# Reshaping an antibody interface with an excisionase

The target was an excisionase from Hyphomonadaceae, possibly a single domain of it: MNTMTNNSQSTDSKLRPAFATIKDWVTISGISRSKTYELLNIGDLKAVRVGGRTLIDVEAGLDWLGQQPQWNGKS

The starting design was an antibody Fv: VH: EVQLVESGGGLVQPGGSLRLSCATSGFTSSSYFMSWVRQAPGKGLVWIGEVLNDNSILNYTPSLKDQFTISRDNAKNTLYLQMNSLRAEDTAVYYCTRQRNSDGRNDDDALEYWGQGTLVTVSS VL: DIQMTQSPSSLSASVGDRVTITCRASQDISGYLNWYQQKPGKAPKLLIYYADTLESGVPSRFSGSGSGTDFTFTISSLQPEDIATYYCQQTYDDPYTFGQGTKLEIK

Computed backbone of the complex, before any changes:
């Protein structure tokens, strides 16, 4: 956990967690809950289970996103 | 028109089993997550669990997981709740529900459509 | 499990009154809070999703607000047909738990 010098302005929309619940991962990544589970099932996203909760490895997930095909903006 | 119609409720003895069905219409079944919710007489709502687009992902209230199994048959537009080892405290009206899908920004999973419910009475 | 606590458990109000019901989550649920109305003998009906968004067809006298742990449901001008029990529900993390309900009566 990062300790920040504290301020309560809009940047408190939160620190990026190292592991995220499914809903937080949806917010971080923009990938829907349905697609997130699909990606977990095929192994493209990594997660752990702690006490029955699924927690997404955010760094690994964002790295996977960075490897996806780039948008092809032909003009 | 979206419709959800539960069936299969009735009187069952403690220790017994029952399978509830929920017939769906008016939407593409595989496009939506679905849930079961129950309500004991005079009591509040209890979320039982959900099944995603197909049967690959099932989430349950932990205390109910060993007793109830949710499944769906999208070809038949039907959602199921298999209930086992029933006890008096399982007496309730059981509702099937269809969750909202989001456009990928927020999966709020609110329970947008509800059937009218089917009563299960567990009594000796 | 995330516990949802509604206040009050019951209330009576007159037609035209502003009615406020609160819901508190045992942990931060962001905006994943929904409100349902259940009239006697009927299935629940979704009124508000994601804290403040009205479901299609729901009268504008109903509103919601809040984020994090504290949420408010308001009826700006109570109508006779609003007799019901109201439930909040979090959908941040499974199990998707409900509040205990608030029974609303008309004086």
């Amino acid at each position: 956990m990062n300790t920040m010098t504290n301020n309560s302005q809009s940047t408190d929309s939160k620190l990026r967690p190292a592991f995220a619940t499914i809903k937080d991962w949806v917010t971080i990544s923009g990938i829907s809950r349905s697609k997130t589970y699909e990606l977990l099932n095929i192994g493209d996203l990594k997660a752990v289970r702690v006490g029955g909760r699924t927690l997404i490895d955010v760094e690994a997930g964002l790295d996977w996103l960075g490897q996806q095909p780039q948008w092809n903006g032909k003009s | 028109e979206v419709q959800l119609v539960e069936s299969g409720g009735g009187l069952v003895q403690p220790g017994g089993s029952l399978r509830l069905s929920c017939a769906t219409s008016g939407f593409t079944s595989s496009s939506y997550f679905m849930s079961w919710v129950r309500q004991a007489p005079g009591k509040g709502l209890v979320w039982i669990g959900e099944v995603l687009n197909d049967n690959s992902i099932l989430n349950y209230t932990p205390s109910l997981k060993d007793q109830f199994t949710i499944s769906r048959d999208n070809a038949k537009n039907t959602l199921y709740l298999q209930m086992n080892s029933l006890r008096a405290e399982d007496t309730a009206v059981y509702y099937c529900t269809r969750q909202r899908n989001s456009d990928g920004r927020n999966d709020d999973d609110a329970l947008e459509y509800w059937g009218q419910g089917t009563l299960v009475t567990v009594s000796s | 499990d995330i516990q949802m606590t509604q206040s009050p458990s019951s209330l009576s109000a007159s037609v035209g009154d502003r009615v406020t019901i609160t819901c508190r989550a045992s942990q931060d649920i962001s905006g994943y809070l929904n409100w349902y109305q259940q009239k006697p003998g009927k299935a629940p009906k979704l009124l508000i999703y994601y804290a403040d968004t009205l479901e299609s067809g729901v009268p504008s006298r109903f509103s919601g607000s809040g984020s994090g742990t504290d949420f408010t449901f308001t009826i700006s001008s109570l109508q006779p047909e609003d007799i019901a029990t109201y439930y909040c529900q979090q959908t941040y993390d499974d199990p998707y738990t409900f509040g205990q309900g608030t029974k609303l009566e008309i004086k």

All structures and binding outcomes here were predicted by computer, not measured. Numbering is sequential along each chain. Binder residues are labelled VH or VL, and all others belong to the target.

Initially, VH faced the target helix carrying Arg33, Ser34 and Tyr37, while VL met Thr21, Lys23, Asp24 and the strand residue Arg53. Salt bridges joined VH Glu50 to Arg33, VH Asp109 to Lys23 and Arg33, and VL Asp93 to Arg53. Each step modified the current lead, beginning with this design.

## Step 1

Lysine went in place of VH Asn53, which hydrogen-bonded to Ser34 from CDR-H2. The modelled interface afterwards was plausibly as stable as before, so the current lead stood. Lysine bonded to Ser34 too, apparently an even exchange.

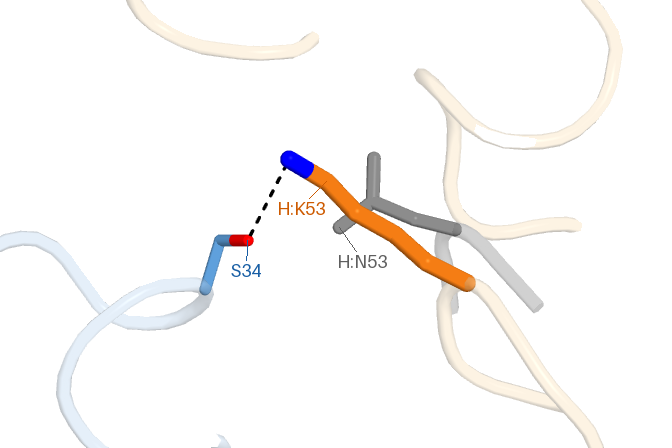
Lysine (orange) in place of VH Asn53 (gray), beside target Ser34 (blue). Throughout, dashed lines are the polar contacts of just the one model drawn; the text counts only contacts that most of the models share.

## Step 2

Arginine was tried in place of the same Ser34 partner, VH Asn53. Should it be adopted, the prediction ran, the target would be held about equally tightly. Asparagine stayed. Arginine only grazed Ser34, suggesting that this hydrogen bond mattered little.

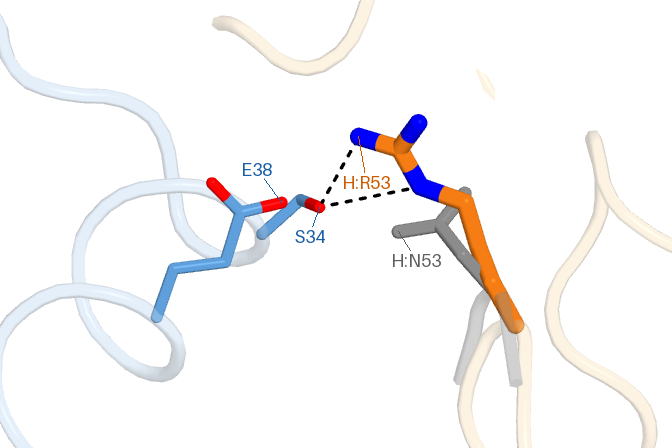
Arginine in place of VH Asn53, near Ser34 and Glu38.

## Step 3

Phenylalanine went in place of VL Tyr92, which hydrogen-bonded to Thr21 and Asp24 and lay against Lys23 and Asp24. Following this CDR-L3 change, predicted binding was reduced, and tyrosine stayed. No reliable pose emerged, but losing the hydrogen-bonding hydroxyl was the likely cause.

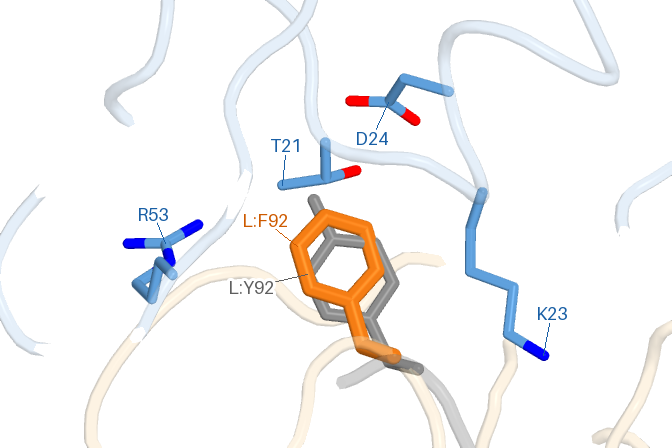
Phenylalanine in place of VL Tyr92, near Thr21, Lys23 and Asp24.

## Step 4

Phenylalanine went in place of VH Leu52, which rested against Tyr37. The resulting interface was predicted to be more stable, and this became the current lead. The ring settled against Ser34, while VH Asp109 gained packing against Arg33. A broader, flatter side chain may have fitted the helix better.

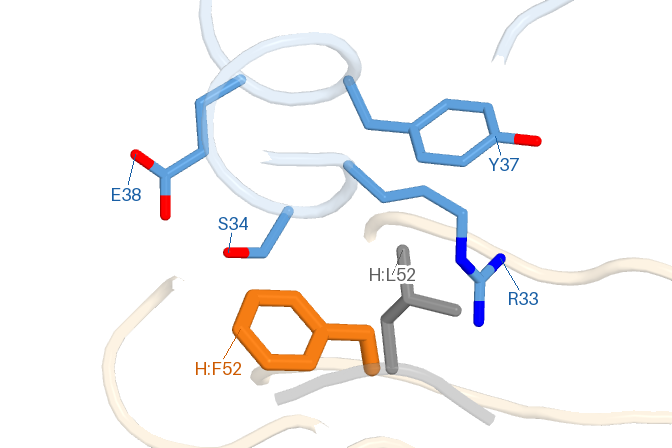
Phenylalanine in place of VH Leu52, near Arg33, Ser34 and Tyr37.

## Step 5

Tyrosine went in place of VH Phe33 in CDR-H1, then touching Arg33, Ser34 and Tyr37. Were it adopted, a weaker hold would be expected, so phenylalanine stayed. Tyrosine hydrogen-bonded to Ser34 but left Tyr37, and VH Asp107 lost packing against Ser32 and Arg33. Accommodating the hydroxyl probably cost more than it returned.

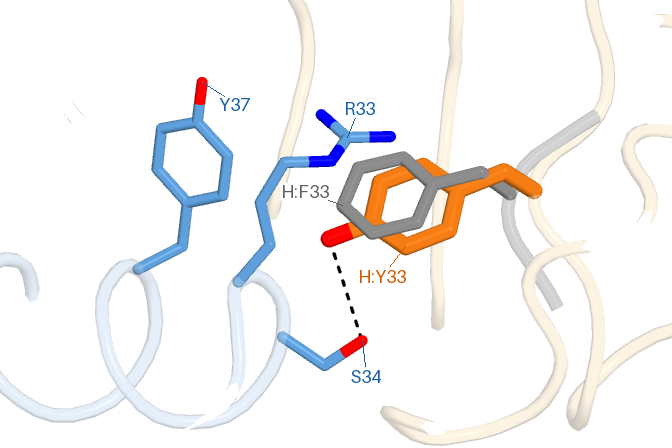
Tyrosine in place of VH Phe33, near Arg33, Ser34 and Tyr37.

## Step 6

Glutamine went in place of VH Glu50, a salt-bridge partner of Arg33. Following the change, computed binding was greatly reduced, and glutamate stayed. The complex could not be modelled confidently. Since glutamine is similar in size but neutral, the charge was probably what counted.

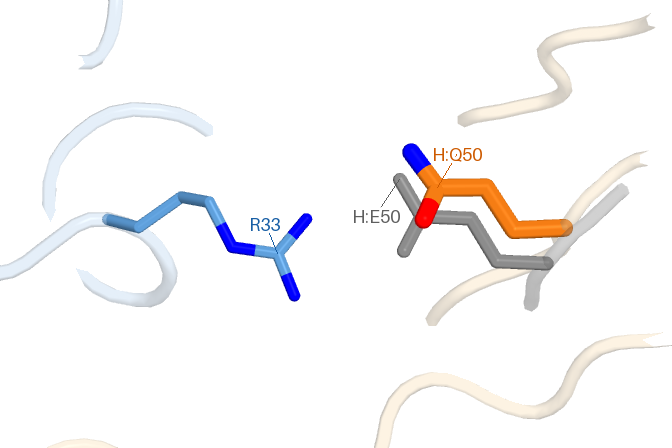
Glutamine in place of VH Glu50, near Arg33.

## Step 7

This step combined lysine in place of VH Ser56, valine in place of VL Thr91 and isoleucine in place of VL Asp94. The serine and threonine backbones hydrogen-bonded to Asn41 and Lys23 respectively, and the aspartate brushed Tyr37. The modelled interface was about as stable as before, and none was kept.

Those contacts all persisted, as backbone bonds often can when side chains change. VH Asn53 gained a hydrogen bond to Glu38 and VH Ile57 met Ser34, while VH Asp107 left Ser32, with no evident net benefit.

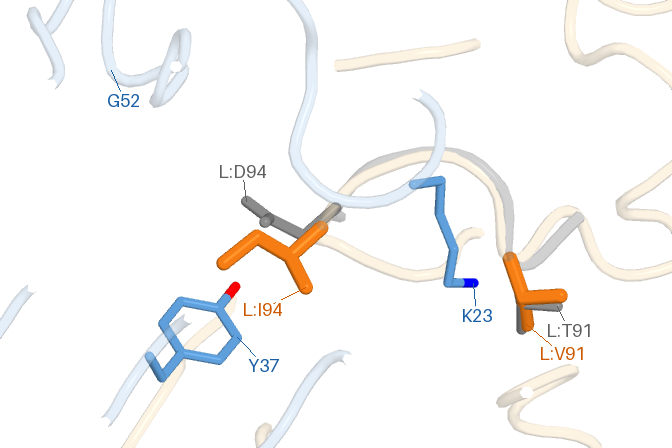
Valine in place of VL Thr91 and isoleucine in place of VL Asp94, near Lys23, Tyr37 and Gly52.

## Step 8

Phenylalanine went in place of VL Tyr96, which hydrogen-bonded to Arg33. If adopted, it was expected to hold the target about equally tightly, so tyrosine remained. The new ring lay against Arg33, suggesting that aromatic contact with arginine could substitute for the hydroxyl's bond.

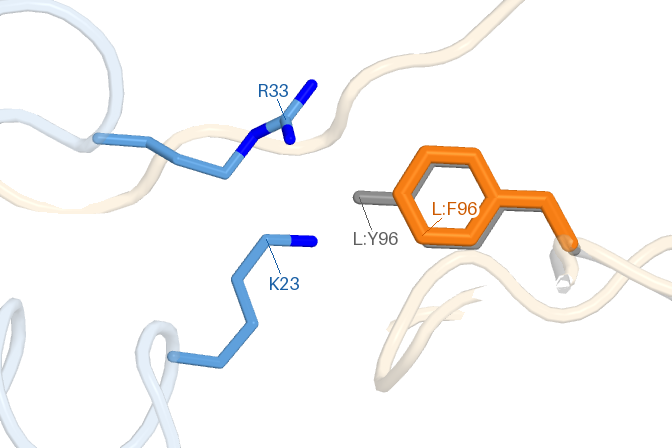
Phenylalanine in place of VL Tyr96, near Lys23 and Arg33.

## Step 9

Glutamate went in place of VL Asp94, which lightly touched Tyr37. Following this change, predicted binding was essentially unaltered, and the current lead stood. The longer acid formed a salt bridge with Arg33 and a hydrogen bond to Tyr37. These contacts did not explain the lack of gain.

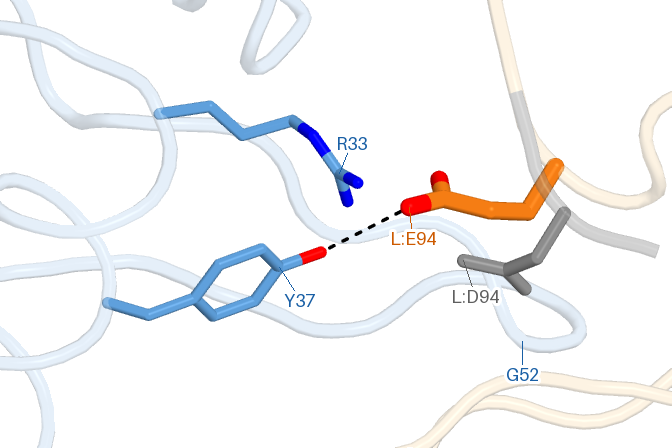
Glutamate in place of VL Asp94, near Arg33, Tyr37 and Gly52.

## Step 10

Tryptophan went in place of VL Pro95, which had no consistent target contact. The interface afterwards was predicted to be far more stable, making this the current lead.

Tryptophan lay against Arg53, and VL Asp94 now touched Arg53 and hydrogen-bonded to the Thr54 backbone. A broad indole suits arginine's flat, charged tip, and removing proline may also have freed the loop. This apparently outweighed VH Asp107 losing Lys23 and Ser32, and VH Asp109 losing its packing against Arg33.

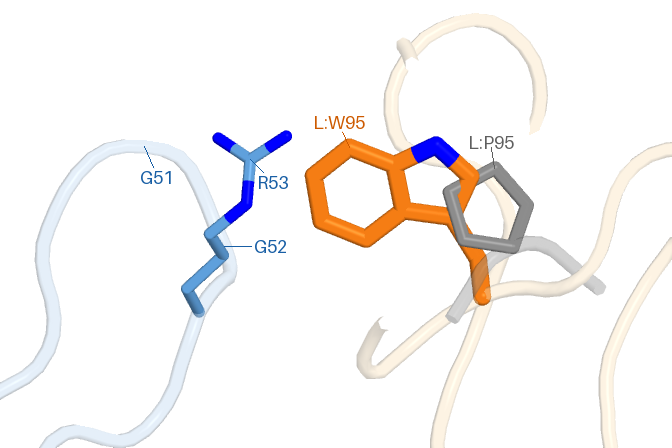
Tryptophan in place of VL Pro95, near Gly51, Gly52 and Arg53.

## Step 11

Glutamate went in place of VL Tyr32, which leaned on Lys23 from CDR-L1. Should it be adopted, a weaker hold would be expected, so tyrosine stayed. Glutamate kept the contact and added a salt bridge, and VL Asp94 gained a hydrogen bond to Thr54, but VL Tyr92 lost its bond to Thr21. The ring may have supported this patch better than a charge could.

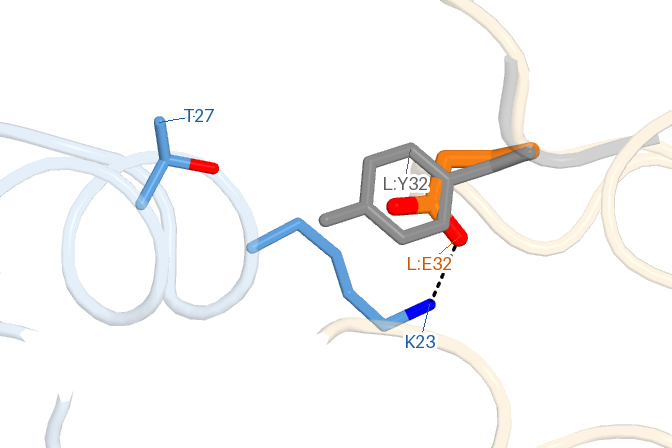
Glutamate in place of VL Tyr32, near Lys23 and Thr27.

## Step 12

Glutamine went in place of VL Tyr96, still hydrogen-bonded to Arg33. Following the change, modelled binding was reduced, and it was dropped. Glutamine made no lasting target contact, although VL Asp94 gained a bond to Thr54. Given that phenylalanine was tolerated, the ring seemed the important feature.

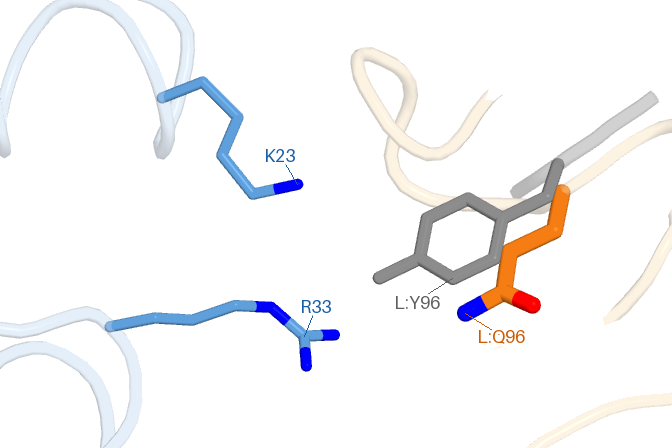
Glutamine in place of VL Tyr96, near Lys23 and Arg33.

## Step 13

Lysine went in place of VL Asp93, which lay against Arg53 in a salt bridge. The computed interface was far less stable, so aspartate stayed. Lysine put a positive charge beside Arg53, and VL Trp95 lost its contact there. Repulsion probably outweighed gains elsewhere at Lys23, Arg33 and Thr54.

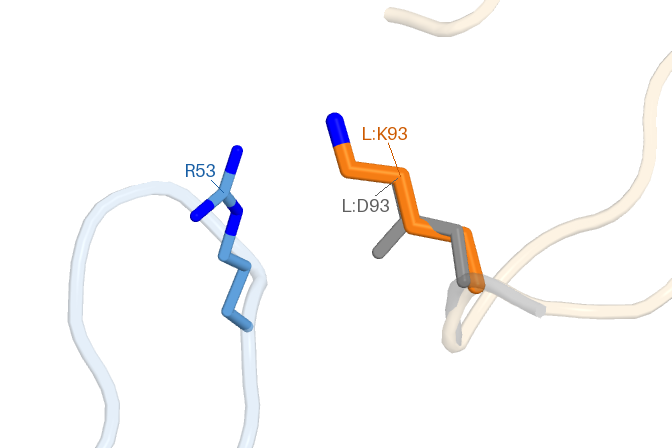
Lysine in place of VL Asp93, near Arg53.

## Step 14

This step combined isoleucine in place of VH Thr28, glutamate in place of VH Asp108 and glutamate in place of VL Asp94. The threonine had no regular target contact, VH Asp108 salt-bridged Arg33, and VL Asp94 engaged Arg53 and the Thr54 backbone. With all three adopted, the target was predicted to be held more tightly, and they entered the current lead.

Neither new VH residue steadily touched the target. VL Glu94 salt-bridged Arg49, nestled against Ile22, Arg53 and Thr54, and hydrogen-bonded to Thr54's backbone and side chain. Its extra reach, of no benefit in step 9, may have become useful beside VL Trp95, but no change was isolated here.

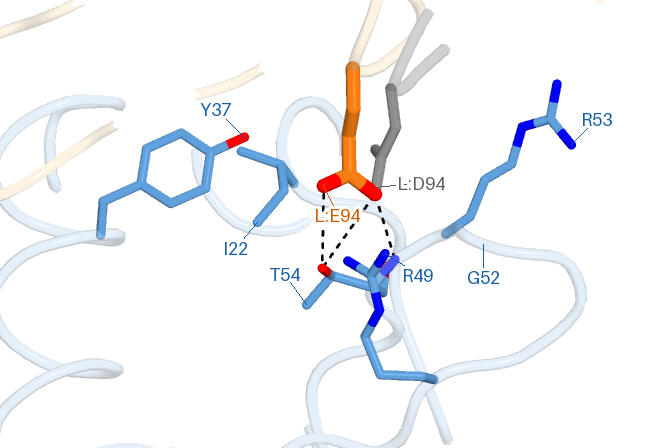
Glutamate in place of VL Asp94, near Ile22, Arg49, Arg53 and Thr54.

## Step 15

Proline went in place of VL Tyr92, which covered Thr21, Lys23 and Asp24 and hydrogen-bonded to the first and last. Following this change, predicted binding fell sharply, and tyrosine stayed. Proline merely skimmed Lys23 and the pose shifted. Despite new VH packing along the helix, VH Ser56 and VH Gln99 lost their bonds to Asn41 and Arg33 respectively. Both the missing ring and a constrained backbone may have contributed.

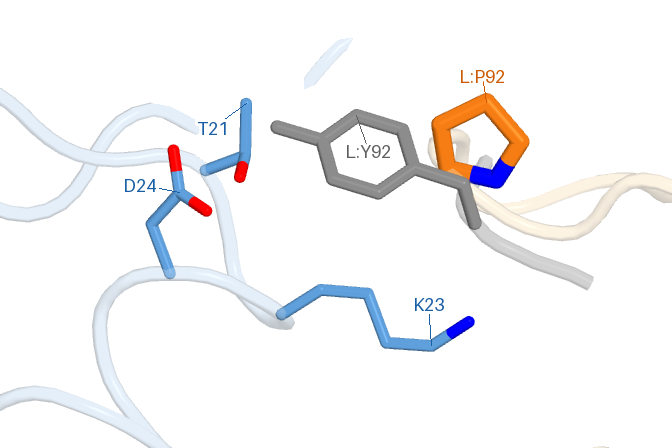
Proline in place of VL Tyr92, near Thr21, Lys23 and Asp24.

## Step 16

Serine went in place of VL Asp93, arginine in place of VL Glu94 and histidine in place of VL Tyr96. The acids had salt-bridged Arg53 and Arg49 respectively, and the tyrosine had bonded to Arg33. The interface afterwards was predicted to be far less stable, and none was kept. No dependable pose emerged. Making the loop more positive beside these arginines was a likely cause, though individual effects could not be separated.

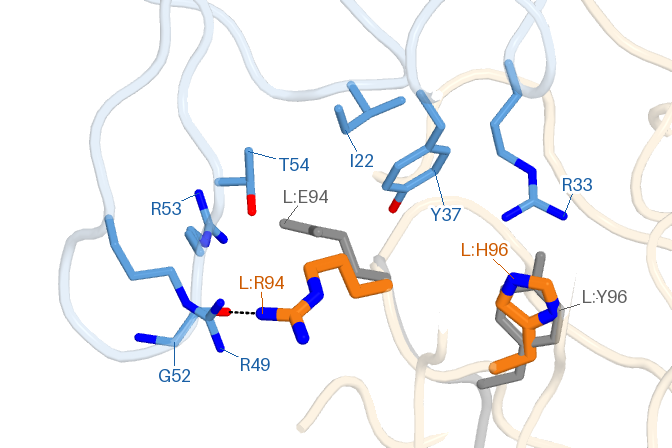
Arginine in place of VL Glu94 and histidine in place of VL Tyr96, near Arg33, Arg49 and Arg53.

## Step 17

Aspartate went in place of VH Asn106, a CDR-H3 residue without persistent target contact. Were it adopted, about the same hold would be expected, so asparagine remained. Aspartate hydrogen-bonded to the Arg33 and Ser34 backbones and the Ser34 side chain, also packing against Ser34. The cost of stripping water from its charge may have cancelled those gains.

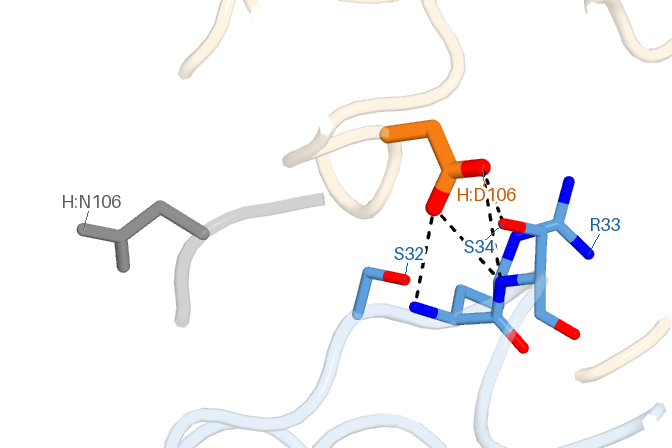
Aspartate in place of VH Asn106, with the old binder overlaid on the new pose, near Ser32, Arg33 and Ser34.

## What this target wants

The best design overall came from step 14: VH: EVQLVESGGGLVQPGGSLRLSCATSGFISSSYFMSWVRQAPGKGLVWIGEVFNDNSILNYTPSLKDQFTISRDNAKNTLYLQMNSLRAEDTAVYYCTRQRNSDGRNDEDALEYWGQGTLVTVSS VL: DIQMTQSPSSLSASVGDRVTITCRASQDISGYLNWYQQKPGKAPKLLIYYADTLESGVPSRFSGSGSGTDFTFTISSLQPEDIATYYCQQTYDEWYTFGQGTKLEIK

It carried VH Ile28, VH Phe52, VH Glu108, VL Glu94 and VL Trp95. Its interface was confidently modelled, and its predicted binding was far better than the starting design's.

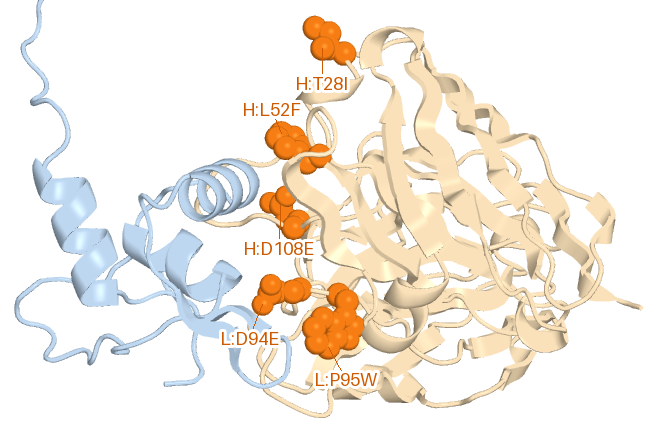
The final complex, with the target pale blue, the binder pale orange and side chains differing from the start as orange spheres.

The predictions favored meeting this target's basic residues with both acids and aromatic rings. Arg33 called for the charge of VH Glu50 and a ring at VL position 96, with VH Asp109 bridging it and Lys23. Arg53 was best served by VL Asp93 and VL Trp95, while VL Glu94 possibly helped by reaching Arg49. Phenylalanines at VH positions 33 and 52 suited the helix around Ser34. VL Tyr32 suited Lys23, and VL Tyr92, hydroxyl included, suited Thr21 and Asp24.

The predictions argued against neutralizing VH Glu50, placing positive charge beside Arg53, adding a hydroxyl to VH Phe33, or giving up the rings at VL positions 32, 92 and 96. An added hydrogen bond or salt bridge was no guarantee of better predicted binding.